# Designing a minibinder against the chemoreceptor zinc-binding domain from Noviherbaspirillum

## The starting design and how it sat

The target was a chemoreceptor zinc-binding domain-containing protein from Noviherbaspirillum. Structures and outcomes alike came from a structure prediction model, and no experiment has checked them.

Target sequence: MPGIAIRIVGMAYIRRRACYDDLLAARQIYSTCIIAAPSRRRSARSHIEGNMNLEEALAKEGEIRPKLLAAITGKYQLDAKGVARVDACALGNWLHGEAESKFPLVKSYTPCVEAHDAFHAELEKVVRQINLGEYEQAQAMLGNGTPCTKAFVAMVAATRQFKKDARL

Starting design, a 64-residue minibinder: EPPAVRAFRETIRYLRERDPDSADDLERFLQMFLEDEPLSEEQIREMYSIIGILRNFYLGPGQQ

Backbone model:
């Protein structure tokens, strides 16, 4: 019946290859478009204290999709409550903490939080189908035009608007 | 037109036949960048990052 439970938590205490690969991919795109001198400040941008990189945080939110697909293929359980947490990911931790303190009067703050939290609610629905063994349904829920993918796009758009309005 | 804008339009075109609601959302998103022209280096970098984020999420590794 139950496979090995995979928790989608603890990004804060794991230095994984996937995190480095995501940062490298973003920097490769930037480096390719700009013939730039080496910059050690790119490494310093991973300092979360006061300097949130919203594009990297959004990229990390999207990394959940291959993990869900792997769980569907491997037929193993995931932590549905962990995925539903709105403050365990880098973006959610910042939105529900520092950003709430610094930008509560920015008009696009609340819509950004709502779009982010709605994406996690859609993810929870997918994980619950995986945990019920409804793998065809779970895979269909990750398809184009579904609530999950629409919520992801809405979160990206809302985060960009908030970044612009907050002058980040 | 900057290459980043062209790449964004190509992403929208790919989605138009497959997920027209999301393509409409991305069109509005593109319009927000176009309102800020001429685009700064930071804005161009942002566009490429968002294109990559959307492509990875929608299409996943190993695109058709």
């Amino acid at each position: 019946m139950p496979g090995i439970a995979i928790r989608i938590v603890g990004m804060a205490y794991i230095r994984r290859r996937a995190c480095y690969d995501d940062l490298l991919a973003a920097r490769q795109i930037y480096s390719t478009c700009i013939i730039a001198a080496p910059s050690r400040r790119r490494s310093a941008r991973s300092h979360i204290e006061g300097n949130m990189n919203l594009e990297e945080a959004l990229a990390k939110e999207g990394e959940i999709r291959p993990k869900l697909l792997a769980a569907i293929t491997g037929k193993y359980q995931l932590d549905a409550k962990g995925v539903a947490r709105v403050d365990a990911c880098a973006l959610g931790n910042w939105l529900h903490g520092e950003a709430e303190s610094k930008f509560p009067l920015v008009k696009s703050y609340t819509p950004c939080v709502e779009a982010h939290d709605a994406f996690h609610a859609e993810l929870e629905k997918v994980v619950r189908q995986i945990n019920l063994g409804e793998y065809e349904q779970a895979q269909a829920m990750l398809g184009n035009g579904t609530p999950c993918t629409k919520a992801f796009v809405a979160m990206v758009a809302a985060t960009r608007q908030f970044k612009k309005d907050a002058r980040l | 037109e900057p290459p980043a804008v062209r790449a964004f339009r190509e992403t929208i075109r790919y989605l138009r036949e497959r997920d027209p609601d999301s393509a409409d959302d991305l069109e509005r998103f593109l319009q927000m960048f176009l309102e800020d022209e001429p685009l700064s280096e930071e804005q161009i970098r942002e566009m490429y990052s968002i294109i990559g984020i959307l492509r990875n999420f929608y299409l996943g590794p190993g695109q058709q």

The binder was modelled as a small helical protein lying mainly against helices of the target. Its third helix supplied the greasy centre. Ile53 sat against the target's Glu55, Leu58, Ala59 and Phe152, while Phe57 reached the target's Gly62, Arg65, Phe119, Thr149 and Phe152.

Acidic side chains worked around that centre. Asp21 formed a salt bridge with the target's Lys150, Asp36 with its Lys164, and Glu46 with its Arg160, although Glu46 also lay near the target's like-charged Glu55. In the loop before helix 2, Asp19 hydrogen-bonded to the backbone of the target's Gly145. Tyr58, just after helix 3, touched the target's Asn144, Thr149 and Val153.

Each mutant below was compared with the parent sequence, meaning the best design up to that point.

## M32Y and Y48V

This mutant combined M32Y in helix 2 with Y48V in helix 3. It underperformed the parent sequence in silico, so neither substitution was kept. Met32 had made only light contact with the target's Ala157, Arg160, Gln161 and Lys164, and Tyr48 had no lasting contact with the target. The mutant's placement was too uncertain to read new contacts. Perhaps a bulky aromatic ring suited this positively charged patch poorly, but the pair was not separated.

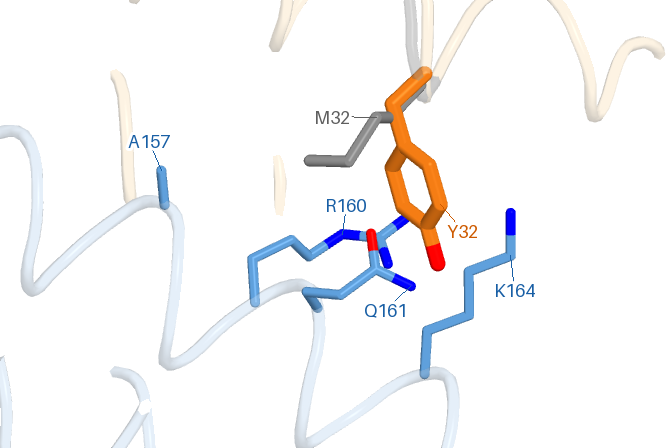
Binder substitution M32Y near the target's Ala157, Arg160, Gln161 and Lys164, with the old side chain in gray, the new one in orange and target residues in blue; the mutant is laid onto the parent's pose. These views use one predicted model apiece and draw its polar contacts as dashes; the text goes by what most predictions agree on, which may be fewer bonds.

## L15Y

Here a single helix 1 residue changed, from leucine to tyrosine. The predicted gain was large, and Tyr15 became part of the parent sequence. Neither side chain had a lasting contact with the target, so the benefit cannot be traced to a direct touch. The whole pose shifted instead: the binder's Asp25 gained a salt bridge with the target's Lys150, and both Asp25 and Phe29 met the target's Val153. Ile53 lost its contact with the target's Leu58. Why the swap caused this shift is not clear from the contacts.

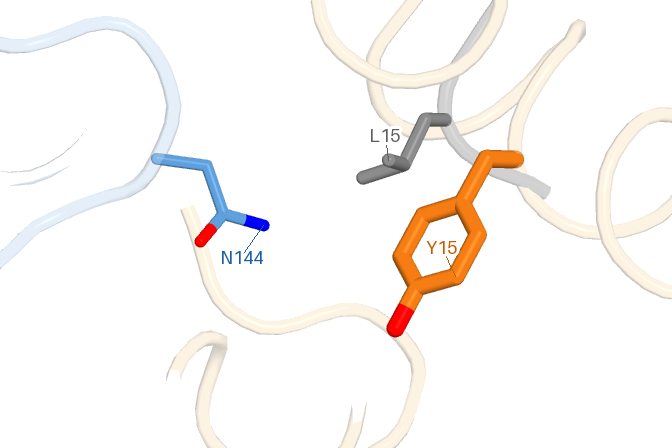
Binder substitution L15Y, with the target's Asn144 drawn nearby.

## F29M and Y58H

Two aromatic residues were replaced together, Phe29 in helix 2 and Tyr58 in the loop after helix 3. Predicted binding was far stronger, and both substitutions were carried forward. Met29 still met the target's Val156 and Ala157 and added Arg160, while giving up Val153. His58 kept only Thr149 of the three target residues Tyr58 had touched.

The pose moved again. Tyr14 now hydrogen-bonded to the target's Asn144, Arg18 touched that same residue, and Tyr15 reached the target's Val153. Asp25 lost its salt bridge with the target's Lys150. The new contacts near Asn144 may have helped, but neither substitution can claim the gain alone.

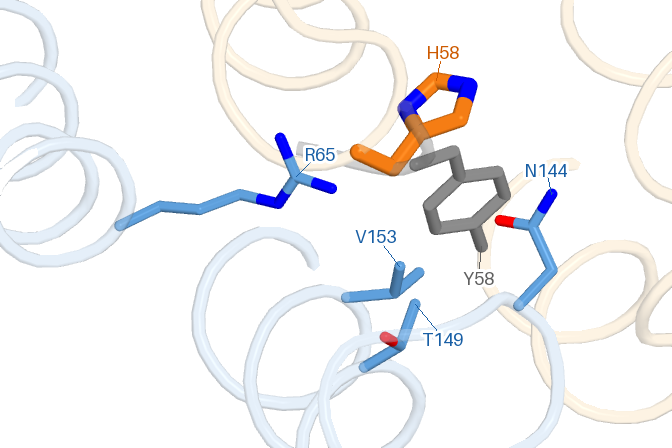
Binder substitution Y58H beside the target's Arg65, Asn144, Thr149 and Val153.

## M32W and N56R

The next mutant placed tryptophan at position 32 and arginine at position 56 in helix 3. It was predicted to impair binding severely, and the parent sequence stood. Met32 had rested against the target's Arg160, Gln161 and Lys164; Asn56 had no lasting target contact. No trustworthy arrangement emerged for the mutant. Tryptophan's bulk may have been hard to fit at position 32, in line with the earlier tyrosine result, though N56R also changed.

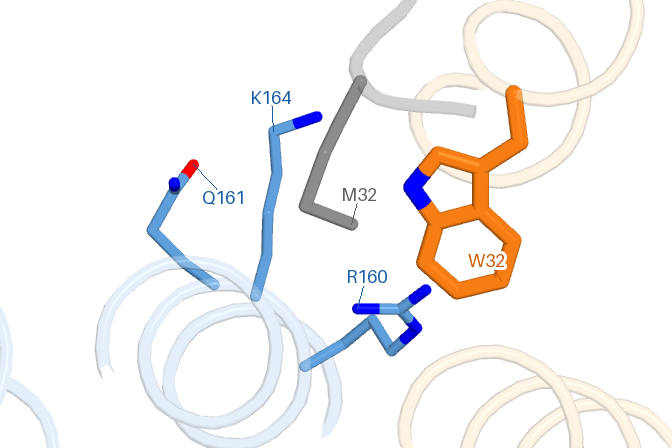
Binder substitution M32W near the target's Arg160, Gln161 and Lys164, with the mutant laid onto the parent's pose.

## I53L, L54F, R55M and F57W

Four neighbouring helix 3 residues changed at once. The mutant greatly underperformed in silico, and none of the four was retained. Yet the contacts looked rich. Trp57 kept all of Phe57's target neighbours, added Cys148 and gained a hydrogen bond to Thr149. Phe54 touched the target's Phe152, Val153 and Val156, and Met55 met its Tyr30.

There were losses too: Leu53 no longer touched the target's Glu55 or Phe152, and Asp19 lost its salt bridge with the target's Lys150. Crowding from the larger rings is one possible explanation, but the contact pattern does not settle it. More contacts did not mean stronger predicted binding.

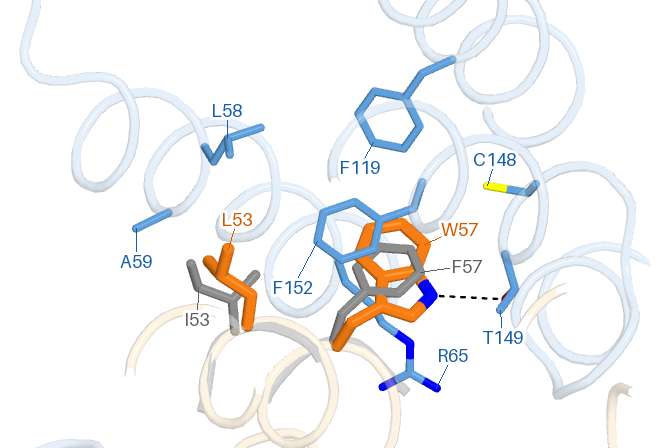
Binder substitutions F57W and I53L among the target's Leu58, Ala59, Arg65, Phe119, Cys148, Thr149 and Phe152, with the old binder laid onto the new pose.

## D19I, D36S, E46S and F57I

This mutant removed three acidic side chains and trimmed Phe57 to isoleucine. Predicted binding was far weaker, and the parent sequence remained unchanged. In that parent, Asp19 paired with the target's Lys150, Asp36 with its Lys164, and Glu46 with its Arg160 and Lys163. Phe57 filled the greasy area around the target's Phe119 and Phe152.

The model gave no dependable pose for the mutant. Losing three negative charges opposite lysines and arginine probably hurt, but the smaller residue at 57 may have contributed as well.

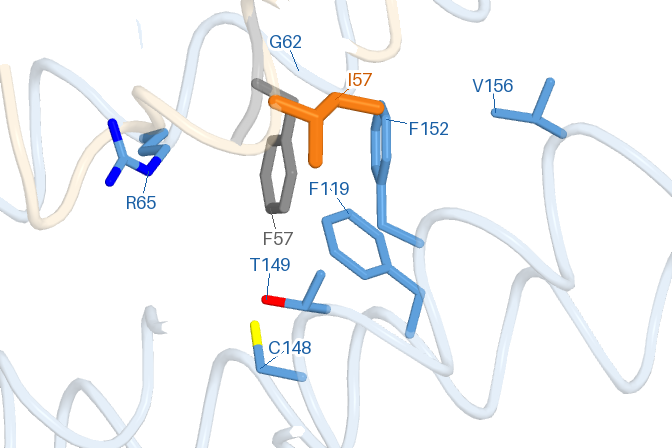
Binder substitution F57I near the target's Gly62, Arg65, Phe119, Cys148, Thr149, Phe152 and Val156, with the mutant laid onto the parent's pose.

## F8L, Y15L, M32D and S49A

Four substitutions came together: F8L and Y15L in helix 1, M32D in helix 2 and S49A in helix 3. The mutant outperformed the parent sequence in silico, and all four were carried forward, returning position 15 to leucine. Asp32 formed salt bridges with the target's Arg160 and Lys164, where Met32 had offered no charge. That opposite-charge pairing is a plausible source of the gain, though the group was not separated.

Position 8 had no lasting target contact before or after. Leu15 exchanged Tyr15's contact with the target's Val153 for a light one with Asn144, and Ala49 still touched Glu55. Elsewhere, His58 gained a hydrogen bond to the target's Arg65, while Glu46 lost its salt bridge with Arg160.

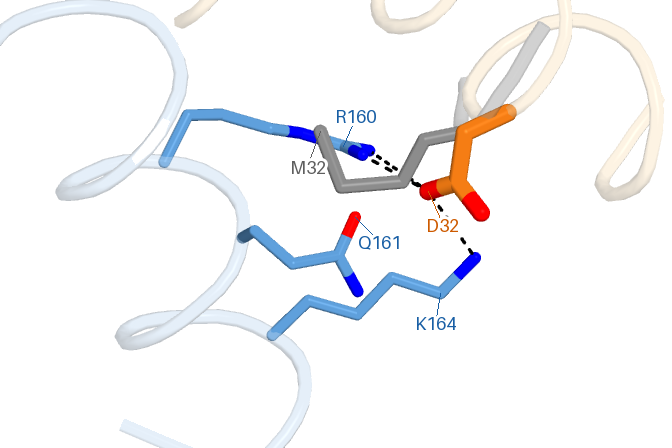
Binder substitution M32D facing the target's Arg160, Gln161 and Lys164.

## D25R and L54D

One substitution reversed a charge in helix 2; the other put a charge in place of a greasy residue in helix 3. Together they brought a large predicted loss and were dropped. Asp25 had lightly touched the target's Val153, Ala154 and Ala157, and Leu54 its Phe152, Val153 and Val156. The mutant's pose could not be relied on. An aspartate among those greasy target residues was probably unfavourable, but D25R may share the blame.

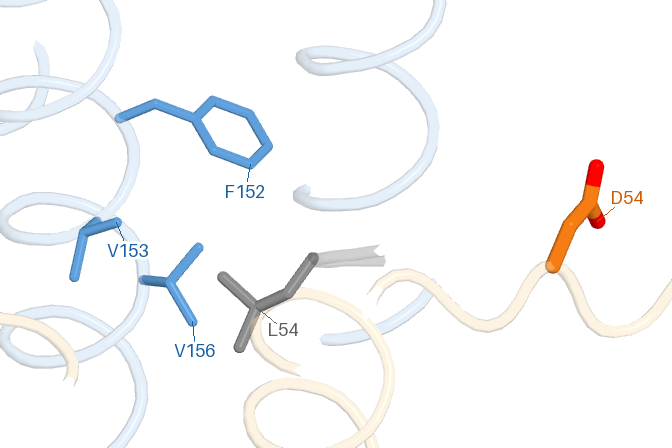
Binder substitution L54D near the target's Phe152, Val153 and Val156, with the mutant laid onto the parent's pose.

## R18A and D25T

Both of these substitutions took away charge, one in helix 1 and one in helix 2. The predicted outcome was about the same, so the parent sequence was left as it was. Ala18 still touched the target's Asn144, as Arg18 had. Thr25 touched the target's Val153, where Asp25 had made light contact with Val153, Ala154 and Ala157. Neither original charge was paired with the target in the parent, which may be why losing both cost little.

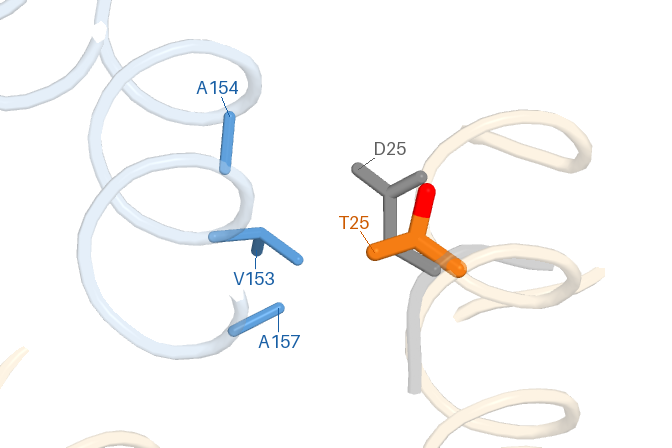
Binder substitution D25T near the target's Val153, Ala154 and Ala157.

## I50Q and I53R

Two greasy helix 3 residues became polar or charged. The mutant was predicted to impair binding strongly, and the parent sequence was kept. Ile50 had contacted the target's Val156 and Arg160; Ile53 had sat against its Glu55, Leu58, Ala59 and Phe152. No clear pose came back. Arginine could in principle have paired with Glu55, but putting charge in a mostly greasy setting probably cost more. The separate effect of I50Q is unknown.

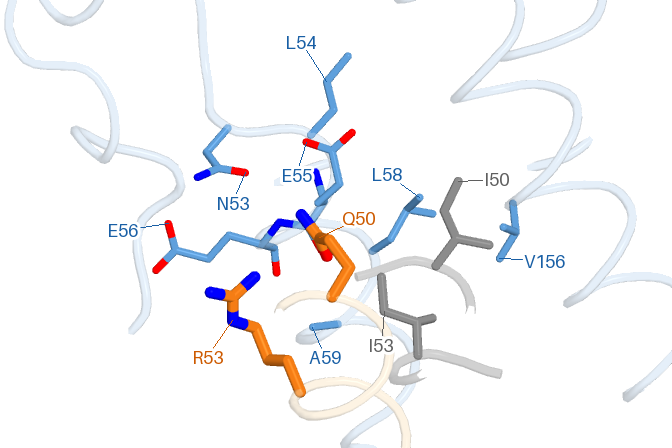
Binder substitutions I53R and I50Q near the target's Asn53, Leu54, Glu55, Glu56, Leu58, Ala59 and Val156, with the mutant laid onto the parent's pose.

## L59A

This single substitution shortened a greasy side chain in the loop after helix 3. Predicted binding was essentially unchanged, and Leu59 stayed in the parent sequence. Leu59 had touched the target's Thr149 and Phe152, whereas Ala59 only grazed its Asn144 and Val153. Leu54 picked up contacts with the target's Val153 and Val156, and Phe57 met its Cys148. Those additions may have offset the lost bulk.

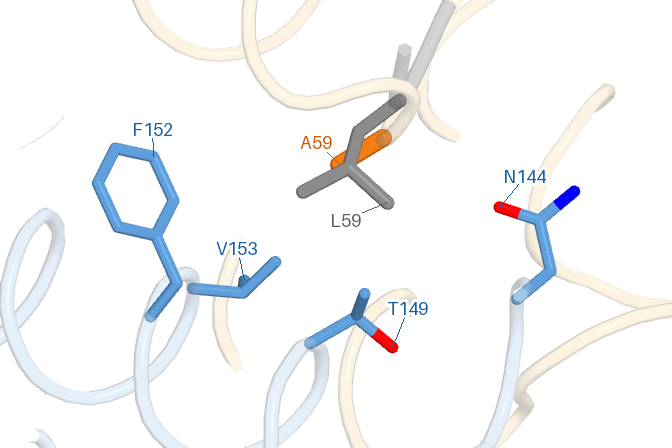
Binder substitution L59A near the target's Asn144, Thr149, Phe152 and Val153.

## F33Y

A hydroxyl group was added to the aromatic ring at position 33 in helix 2. The mutant performed on a par with the parent sequence in silico, and Phe33 was retained. Both side chains touched the target's Arg160, so the aromatic contact survived. Glu46 regained a salt bridge with Arg160, yet the overall prediction did not move.

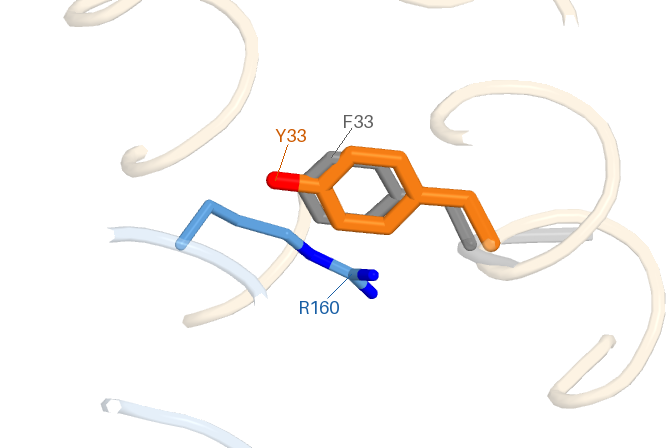
Binder substitution F33Y beside the target's Arg160.

## Y14I, R18D, D32N and F57I

This mutant altered two helix 1 residues, one in helix 2 and one in helix 3. It was predicted to bind less well, so the parent sequence stood. Ile14 lost Tyr14's hydrogen bond to the target's Asn144, while Asp18 gained one to the same residue. Asn32 replaced two salt bridges with hydrogen bonds to Gln161 and, through its own backbone, Lys164. Ile57 kept only Arg65 and Phe152 from Phe57's wider set of target contacts.

Glu35 and Glu46 formed new salt bridges with the target's Lys164 and Arg160, but these did not rescue the result. The loss of charge at 32 and of aromatic bulk at 57 may both have mattered.

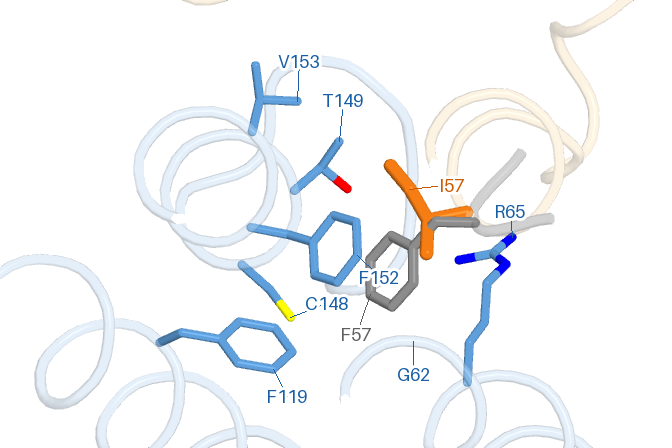
Binder substitution F57I near the target's Gly62, Arg65, Phe119, Cys148, Thr149, Phe152 and Val153.

## E42Q

A single glutamate near the start of helix 3 became glutamine, nearly the same size but neutral. The prediction showed no meaningful change, and Glu42 was kept. Both side chains only skimmed the target's Lys163. With no salt bridge there to lose, removing the charge probably had little effect.

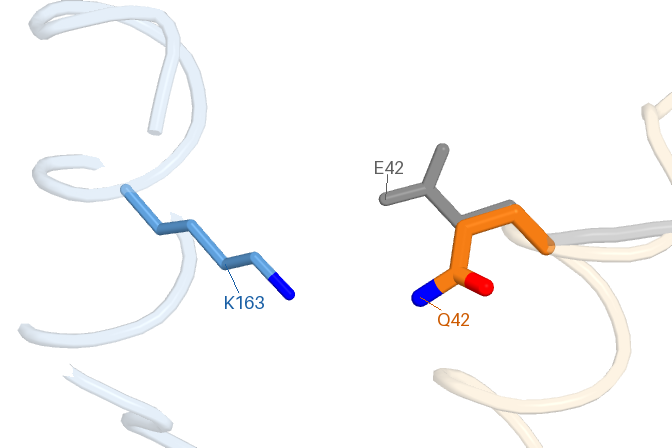
Binder substitution E42Q near the target's Lys163.

## M29W and H58L

Here helix 2 received a large aromatic residue, and the loop histidine became leucine. The mutant fell far below the parent sequence in silico, and neither substitution was adopted. Trp29 still touched the target's Arg160. Leu58 lost His58's hydrogen bond to the target's Arg65, gaining a backbone hydrogen bond to Asn144 and a contact with Val153.

Asp32 and Phe33 also lost contacts, with the target's Lys164 and Arg160 respectively. Leucine's side chain cannot replace histidine's polar interaction, which may have contributed, but M29W remains an equally open suspect.

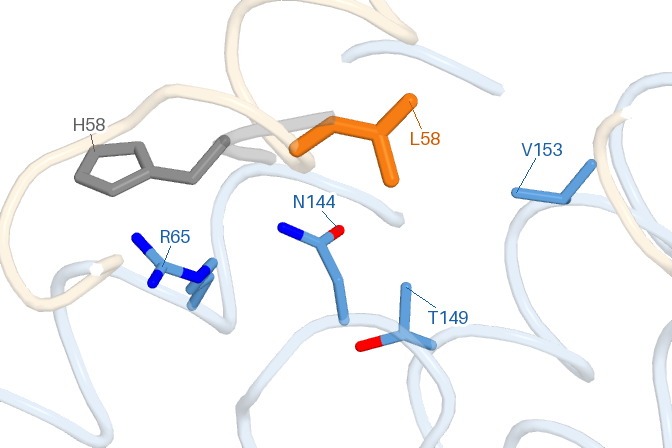
Binder substitution H58L near the target's Arg65, Asn144, Thr149 and Val153.

## R18Y, D21Y, I53L and F57A

Four contact positions changed across all three helices. The predicted loss was large, and the parent sequence was unchanged. Arg18 had touched the target's Asn144, Asp21 had paired with its Lys150, and Ile53 and Phe57 had formed the greasy centre. The mutant had no reliably placed interface. Removing both the negative charge at 21 and the bulk at 57 probably weakened the modelled fit, though their shares cannot be divided.

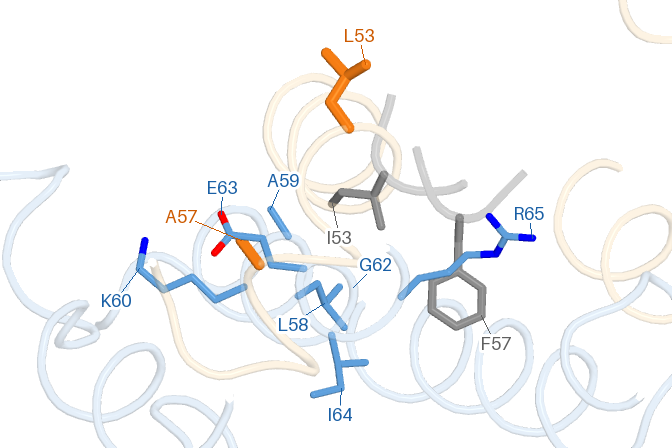
Binder substitutions F57A and I53L near the target's Leu58, Ala59, Lys60, Gly62, Glu63, Ile64 and Arg65, with the mutant laid onto the parent's pose.

## I50S and I53K

The two helix 3 isoleucines changed again, this time to serine and lysine. Predicted binding was much weaker, and both isoleucines stayed. They had covered the target's Val156, Leu58, Ala59 and Phe152, along with parts of Arg160 and Glu55. The model could not place the mutant with confidence. As with the glutamine and arginine pair, polarity in this greasy stretch was probably costly, even with Glu55 close enough to attract a positive charge.

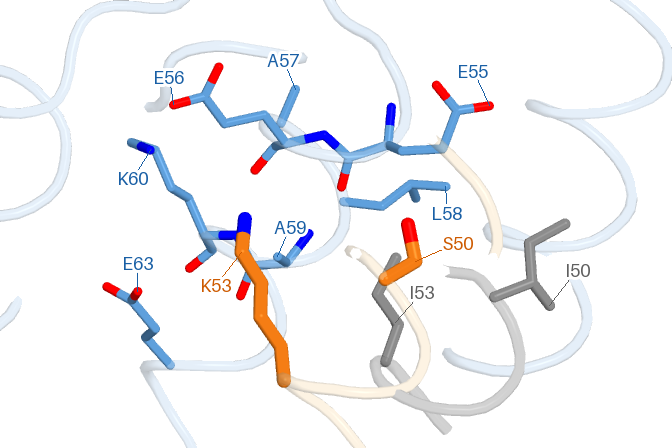
Binder substitutions I53K and I50S near the target's Glu55, Glu56, Ala57, Leu58, Ala59, Lys60 and Glu63, with the mutant laid onto the parent's pose.

## Y14D, L15V, R18N and D36E

Three helix 1 residues changed alongside one in helix 2. The mutant greatly underperformed in silico, and the parent sequence was retained. Tyr14 had hydrogen-bonded to the target's Asn144, Arg18 had touched that residue, and Leu15 had brushed it. Asp36 had paired with the target's Lys164. No settled pose was available to show what replaced these contacts. D36E preserved the negative charge, so loss of charge there cannot explain the result; the cause remains unresolved.

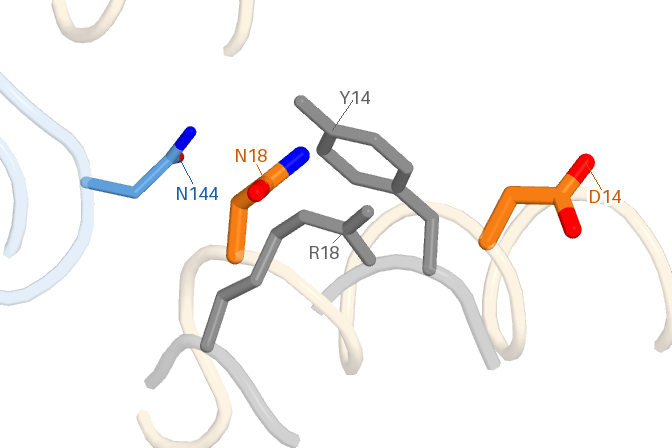
Binder substitutions R18N and Y14D near the target's Asn144, with the mutant laid onto the parent's pose.

## The final design

The overall best was the mutant that introduced F8L, Y15L, M32D and S49A, built on the earlier F29M and Y58H. It differed from the starting design at five positions, since residue 15 had returned to leucine, and its predicted binding was far stronger than the start's.

Final sequence: EPPAVRALRETIRYLRERDPDSADDLERMLQDFLEDEPLSEEQIREMYAIIGILRNFHLGPGQQ

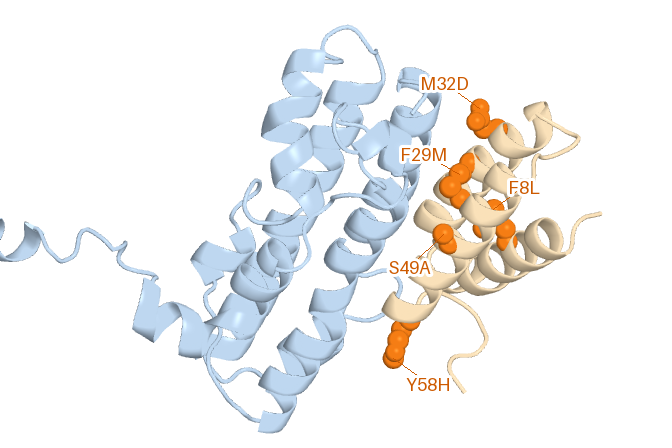
The whole final complex, with the target in pale blue, the binder in pale orange and side chains that differ from the starting design shown as orange spheres.

## What this target wants from a binder

The predictions favor a greasy ridge on helix 3. Ile50 and Ile53 cover the target's Leu58, Ala59, Phe152 and Val156, and polar or charged replacements there failed twice, always as a pair. Phe57 fills the neighbouring area around Phe119 and Phe152. Tryptophan, isoleucine and alanine at 57 all appeared in weaker mutants, but never alone, so keeping phenylalanine is a sensible preference, not a proven requirement.

Around that ridge, the predictions favor acids facing the target's basic residues: Asp19 and Asp21 toward Lys150, Asp32 toward Arg160 and Lys164, Asp36 toward Lys164, and Glu46 toward Lys163. Position 32 gives the fullest comparison. Tyrosine, tryptophan and asparagine all came in weaker mutants, while aspartate came in a stronger one, each time with other changes. Charge alone is not the whole story, since D36E also sat in a weaker group.

At the edge, Tyr14 and His58 offer polar contacts to the target's Asn144 and Arg65, and their replacements are best treated with caution. Position 15 depends on its surroundings: tyrosine helped by itself early on, yet leucine belonged to the best design. Positions 33, 42 and 59 look more forgiving, each accepting one isolated substitution with little predicted change.

The main things to avoid are charge within the greasy ridge, bulky aromatics at position 32, and the loss of several acids at once. A longer contact list is not enough, as the tryptophan mutant at position 57 showed.